Scientist: The target is a DUF1488 family protein from Hyphomicrobiales.

Target sequence: MSLSVLACPPIATPVFLNFRSEVVAPVCFAIVYWEGPGDTLYAFEDRDAFDRQRLCAERHFVHVQQLSAGEAAAWIAAGGKAVLHEVSVGGVAAFGNLKLAPG

Starting minibinder: SLKDEVIKYLREKVKKGGNFGPEFVYEFLEEAKNNGEDEIDALESIAYAILEVLKEVKESPNYDEKISDQLPKNVFVVFDLIGELEAQ

Predicted starting complex, target first:
Amino acid sequence: MSLSVLACPPIATPVFLNFRSEVVAPVCFAIVYWEGPGDTLYAFEDRDAFDRQRLCAERHFVHVQQLSAGEAAAWIAAGGKAVLHEVSVGGVAAFGNLKLAPG
Amino acid sequence: SLKDEVIKYLREKVKKGGNFGPEFVYEFLEEAKNNGEDEIDALESIAYAILEVLKEVKESPNYDEKISDQLPKNVFVVFDLIGELEAQ
């Protein structure tokens, strides 16, 4: 019997608690290279928000490496740092309190 | 210049080692708006200032990981603001 055929990749799909303690499943994941090796995975609930961030970052010569959900899960399972990108409750659309996500 | 003012502010904050949130982004943006500067140009200057200080912090042999974690969060705030203005 081959257990490798029945084995799934880790099923820990990255989920986060947002600032309202709601479970969210982000749709985009990326490592952002802030002046050196990428040490943090950033998760986004909104593709358009991710695209805007990526374009701004690249315009400022900050490399953004997009990851699949599976790659993001592997990063988290290996103990990598992950942060959910959020927009603050204060009504300023771009004032995001980037919060450390459970996971 | 606005960029230089933001750099000076951030260097003092890094030197003191205290926590700081993104409130300074909004404060410098308002100062620039009150001086008649374009909002996107101001935000670009703020972003460049944060990134310059981040480079300095990461190149320091004694950098504080806590401070180096706070700076990217502020860049994301600036980029969110630029993105919202460009979407109008």
């Amino acid at each position: 019997m081959s257990l490798s055929v029945l084995a799934c990749p880790p099923i820990a799909t990255p989920v986060f608690l947002n600032f309202r303690s709601e479970v969210v499943a982000p749709v985009c994941f990326a490592i952002v290279y802030w002046e050196g090796p990428g040490d943090t995975l950033y998760a986004f609930e909104d593709r358009d928000a991710f695209d805007r961030q990526r374009l701004c970052a690249e315009r400022h010569f900050v490399h953004v490496q997009q990851l699949s959900a599976g790659e993001a899960a592997a990063w988290i399972a290996a103990g990598g740092k992950a942060v959910l990108h959020e927009v603050s409750v204060g009504g300023v659309a771009a004032f995001g309190n980037l919060k450390l996500a459970p996971g | 210049s606005l960029k230089d003012e933001v750099i000076k502010y951030l260097r003092e904050k890094v030197k003191k080692g205290g926590n700081f949130g993104p409130e300074f982004v909004y404060e410098f943006l308002e100062e620039a708006k009150n001086n008649g500067e374009d909002e996107i140009d101001a935000l670009e200057s703020i972003a460049y200032a944060i990134l310059e200080v981040l480079k300095e912090v990461k190149e320091s042999p004694n950098y504080d990981e806590k401070i180096s974690d706070q700076l990217p969060k502020n860049v994301f705030v600036v980029f969110d603001l630029i993105g919202e203005l460009e979407a109008q």

Colleague: All the structures and binding changes here are computed predictions, not laboratory measurements.

Scientist: I'm deciding whether to order V77F. The binder's V77, in helix 4, has no steady contact with the target. Is predicted binding better or worse than for the starting design?

Colleague: Neither, it's predicted to be about the same. The new ring rests against target G91, but that contact seems to add little. The starting design remains our baseline.

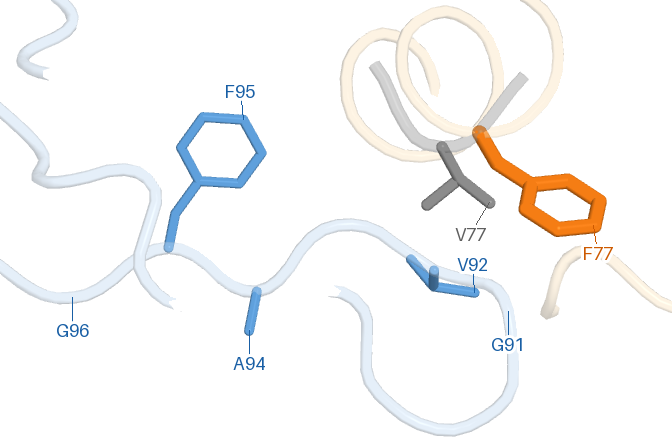
V77F near target G91, V92 and F95, with the old side chain gray, the new one orange and target residues blue. Dashes in these pictures mark polar contacts in a single prediction; the discussion ignores those that don't recur across predictions.

Scientist: In the same helix, F79 lies against target Q53, C56, A57 and H60. Does F79V leave the target more firmly bound in the model?

Colleague: No, far less firmly, by the prediction. No reliable bound arrangement emerges, so there are no new contacts to describe. Valine is probably too small to cover the stretch of target helix that the ring covers.

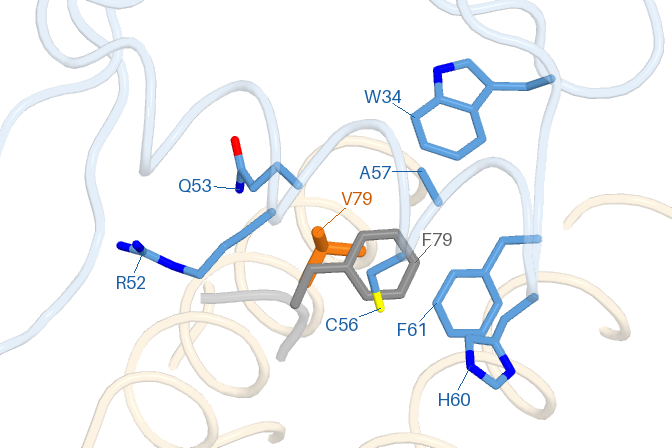
F79V with target Q53, C56, A57 and H60.

Scientist: E44, in binder helix 3, forms a salt bridge with target R59 and a hydrogen bond to H60. Would E44D be expected to bind less well than the baseline?

Colleague: No, it's predicted to bind better, and becomes the baseline. Aspartate keeps both interactions. Elsewhere, binder F76 gains contact with target F44, while binder L51 loses target H60. The shorter side chain may hold the same partners with less flexibility to give up.

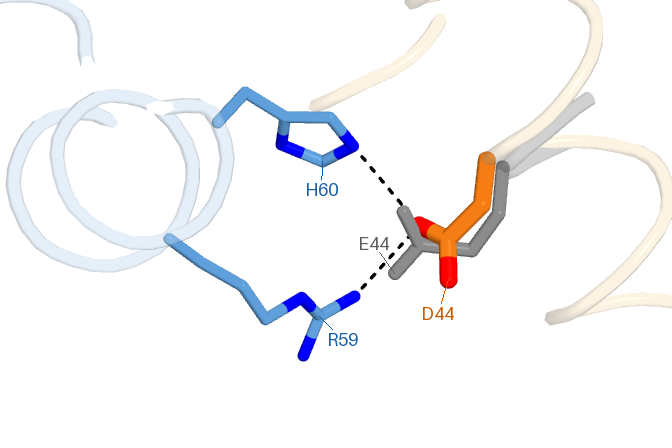
E44D beside target R59 and H60.

Scientist: In this baseline, F79 touches target W34 as well as Q53, C56, A57 and H60. Could F79L cost the binder some of its predicted grip?

Colleague: Yes, the modelled grip loosens sharply, and the binder can't be placed with confidence. Leucine is still hydrophobic, which suggests that greasiness alone can't replace a broad, flat ring here.

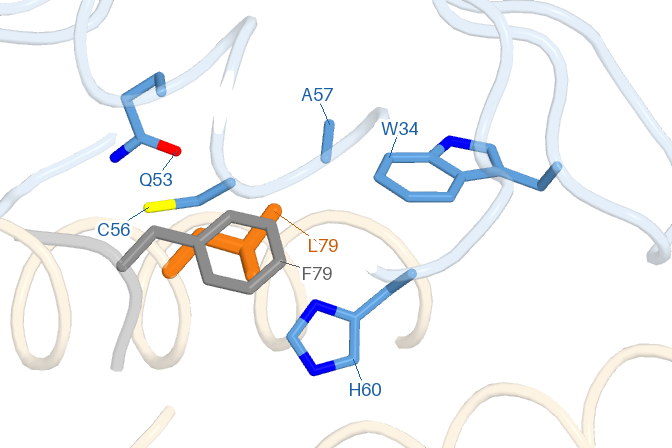
F79L among target W34, Q53, C56, A57 and H60.

Scientist: What about replacing that same ring through F79V, now with D44 present? Is the prediction better or worse than the baseline?

Colleague: Far worse; predicted binding drops steeply, again without a dependable complex. D44 evidently can't make up for the missing ring, so F79 stays.

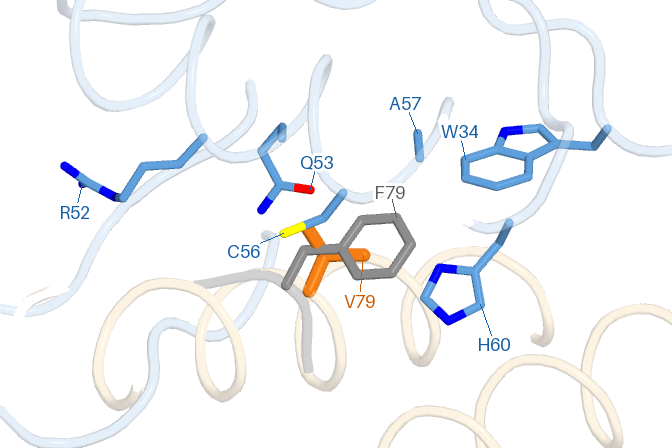
F79V with target W34, C56, A57 and H60.

Scientist: D80, in binder helix 4, hydrogen-bonds to target Q53 and H85 and touches V87. I'm curious whether D80N gives a firmer modelled hold.

Colleague: No, it's predicted to hold about as firmly, so we keep D80. Asparagine only grazes target Q53 and G91. The hydrogen bond from binder Y26 to the target's G91 backbone also disappears, as do salt bridges from binder D44 and E65 to target R59 and K81, respectively. The contacts don't explain why these losses cost so little.

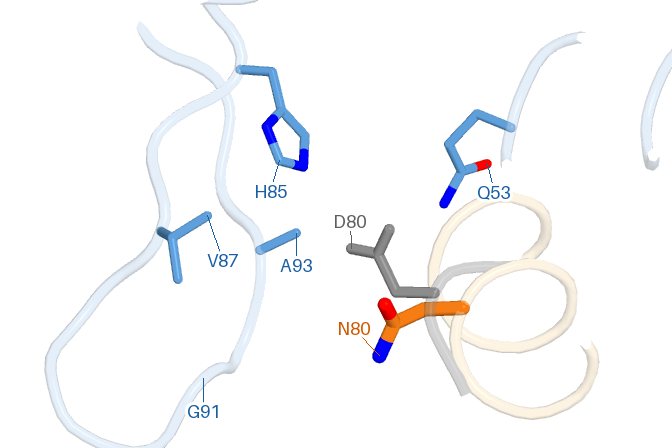
D80N near target Q53, H85, V87 and G91.

Scientist: Earlier in that helix, D69 makes a salt bridge with target K81. Would D69E bind less well in the prediction?

Colleague: No, it's expected to bind about as well. Glutamate keeps the bridge, perhaps because the flexible lysine can meet an acid of either length. The baseline is unchanged.

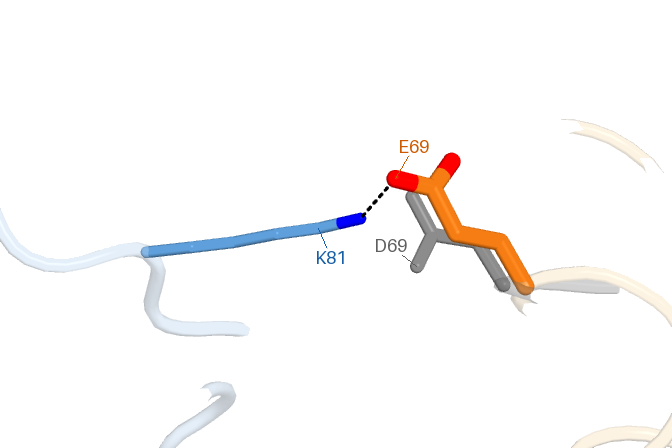
D69E beside target K81.

Scientist: Y63 sits in a binder loop and only brushes target D39. Could Y63Q loosen the computed grip?

Colleague: Yes, the computed grip loosens greatly, and no trustworthy docked structure remains. That faint contact doesn't account for it. The tyrosine might support the loop and so position the binder's helices, though that is an inference. We keep Y63.

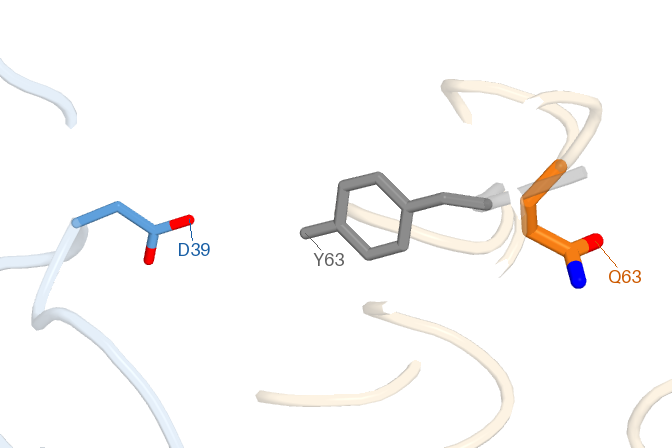
Y63Q near target D39.

Scientist: Back to binder F79, against target W34, Q53, C56, A57 and H60. If I order F79W, should I expect better or worse binding?

Colleague: Better; predicted binding improves, and F79W joins E44D in the baseline. Tryptophan retains target W34, Q53, C56 and A57, reaches V62 and hydrogen-bonds to H60. Its larger ring system and NH group probably suit this partly polar site.

There are trades elsewhere. Binder K58 leans on target W34 instead of hydrogen-bonding to its backbone, binder E65 loses its bridge to target K81, and binder F76 leaves target F44.

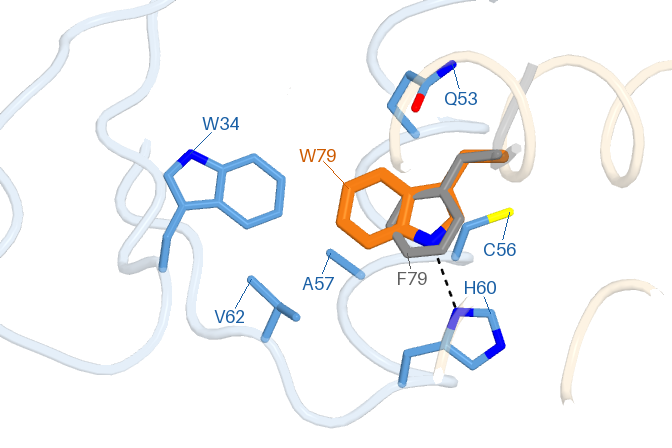
F79W among target W34, Q53, C56, A57, H60 and V62.

Scientist: A turn along the helix, G83 makes only glancing contact with target R52. Does G83A leave the target more firmly held in the model?

Colleague: No, the predicted hold is about as firm. The added methyl settles against target R52, while binder P22 loses contact with target V92. These small changes may offset each other, and G83 stays.

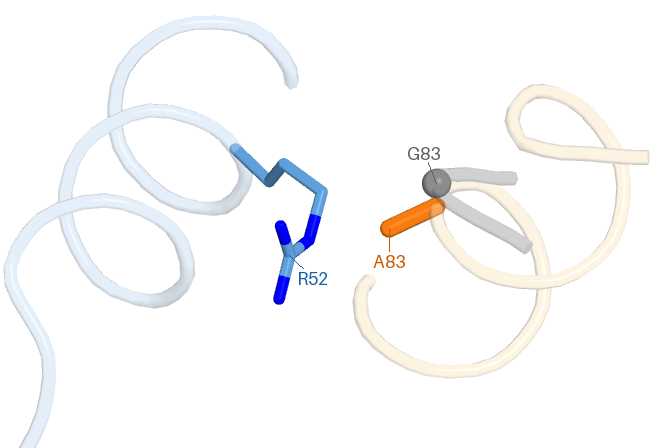
G83A beside target R52.

Scientist: L51, in binder helix 3, nestles against target W34 and V62. Would the L51F design be expected to bind less well?

Colleague: Yes, it's predicted to bind less well. The ring keeps both partners and adds target H60, and binder F76 gains a backbone hydrogen bond to target Q53. However, binder P22, A47 and K58 lose target V92, H60 and W34, respectively. The extra bulk may nudge other residues out of place.

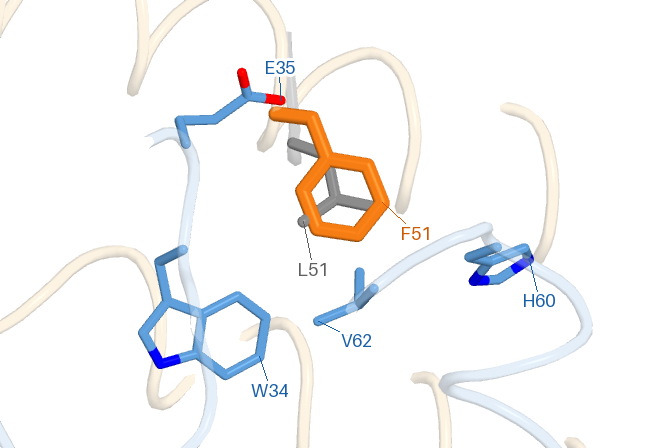
L51F with target W34, H60 and V62.

Scientist: Could going smaller against the same W34 and V62, with L51V, cost some predicted grip?

Colleague: Yes, the predicted grip loosens here too. Valine keeps target V62 but loses W34, and binder W79 also loses W34. Binder P22 leaves target V92, while binder Y48 and Y63 pick up target F61 and P37. Given both results, leucine seems to have the size and shape that fit, and it stays.

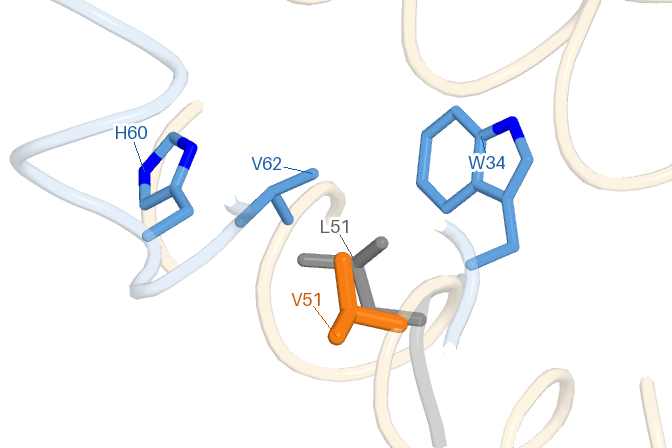
L51V with target W34, H60 and V62.

Scientist: The binder's E59, also in helix 3, has no lasting target contact. I'm curious whether reversing its charge with E59R gives firmer modelled binding.

Colleague: Yes, it's predicted to bind more firmly, so the baseline now carries E44D, F79W and E59R. The arginine lies along target E35 and forms a salt bridge with it. Binder K58 also gains contact with E35, though binder P22 loses target V92. The likely benefit is an attractive charge where an acid previously lay near another acid.

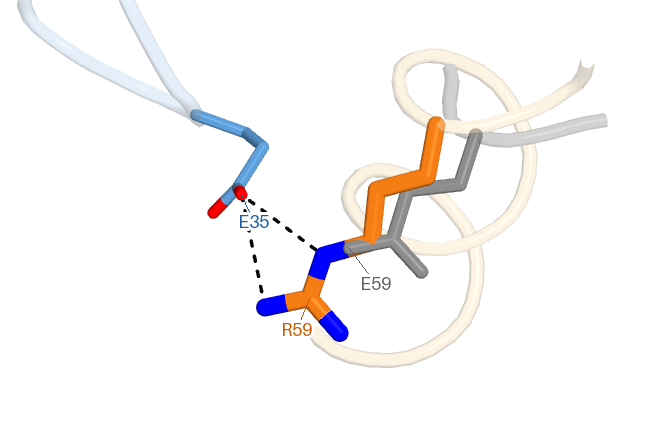
E59R beside target E35.

Scientist: Binder W79 touches target W34, Q53, C56, A57 and V62 and hydrogen-bonds to H60. Would W79Q bind less well in the model?

Colleague: Yes, far less well by the prediction, with no convincing placement on the target. Glutamine can donate a hydrogen bond, but like valine and leucine it lacks the aromatic surface this site appears to need. W79 stays.

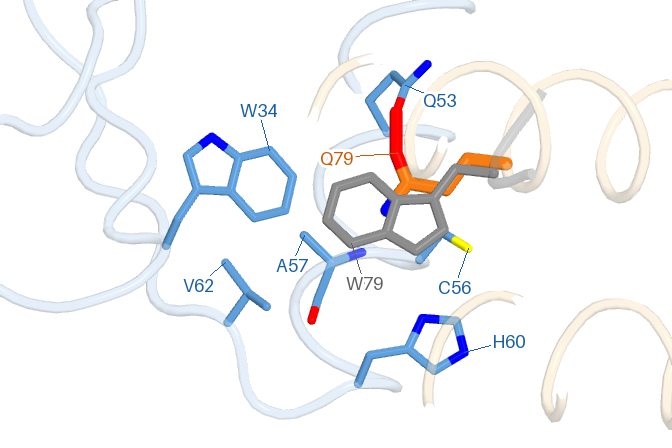
W79Q among target W34, Q53, C56, H60 and V62.

Scientist: L54, in binder helix 3, rests on target W34. Could L54W weaken the expected grip?

Colleague: Yes, the expected grip is much weaker, so we keep leucine. The tryptophan still touches target W34 and even hydrogen-bonds to its backbone, while binder K58 loses target E35. Those contacts don't explain so large a drop, although crowding around W34 is plausible.

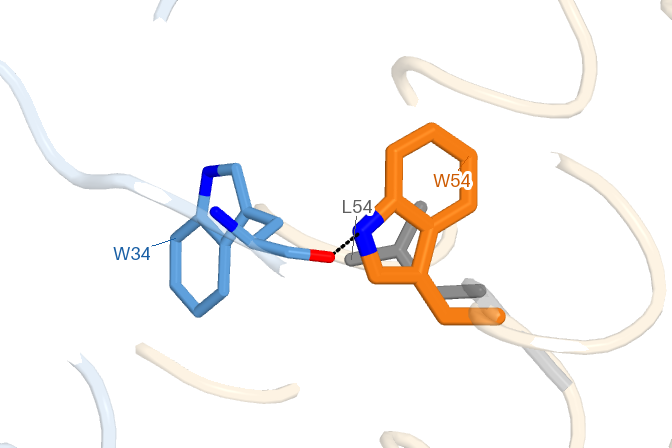
L54W beside target W34.

Scientist: In the same helix, A47 touches target H60. I'm weighing an order for A47T. Is its predicted binding better or worse than the baseline's?

Colleague: Neither, it's predicted to be about the same, and the mutation isn't kept. Threonine still meets target H60, so there seems to be room for a slightly larger residue. The binder's R59 loses its close packing against target E35, with little apparent effect.

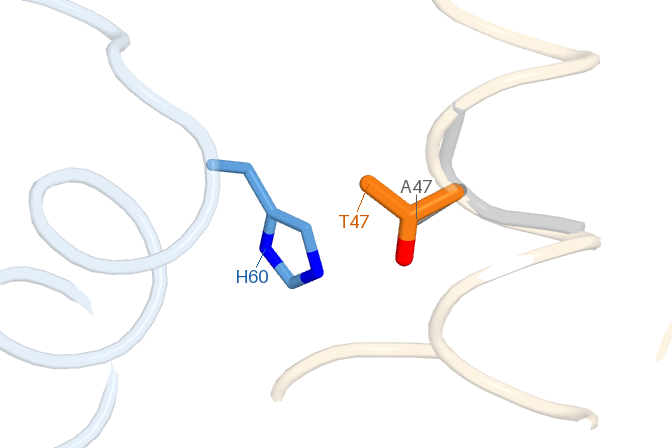
A47T beside target H60.

Scientist: Which design comes out best overall?

Colleague: The one combining E44D, E59R and F79W. It's predicted to bind far better than the starting design, and its interface is modelled with confidence.

Its sequence: SLKDEVIKYLREKVKKGGNFGPEFVYEFLEEAKNNGEDEIDALDSIAYAILEVLKEVKRSPNYDEKISDQLPKNVFVVWDLIGELEAQ

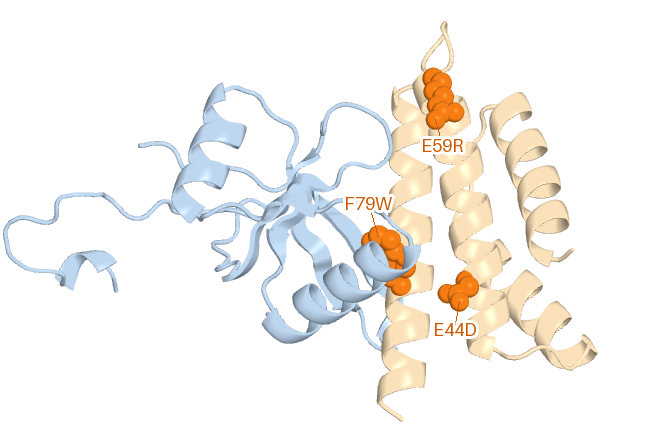
The whole final complex, with the target pale blue, the binder pale orange and the side chains from E44D, E59R and F79W as orange spheres.

Scientist: So what does this target want from a binder?

Colleague: The predictions favor a hydrophobic face, built from helices 3 and 4, that covers target W34 and the helical stretch from Q53 to H60. Binder position 79 needs a large aromatic residue, with tryptophan ahead of phenylalanine. Binder L51, L54, P72, V75 and F76 join it around target W34, and leucine is the best of the residues tried at 51 and 54.

Around that core, the predictions favor complementary charges: aspartate at binder 44 for target R59 and H60, and arginine at binder 59 for target E35. Either acid serves at 69 for target K81. Binder K58 and E86 also bridge to target D39 and R59, though no mutation tests them.

They argue against valine, leucine or glutamine at 79, phenylalanine or valine at 51, tryptophan at 54, and glutamine in place of the loop's Y63. An extra contact alone, as at 77 or 83, is no reason to expect tighter binding.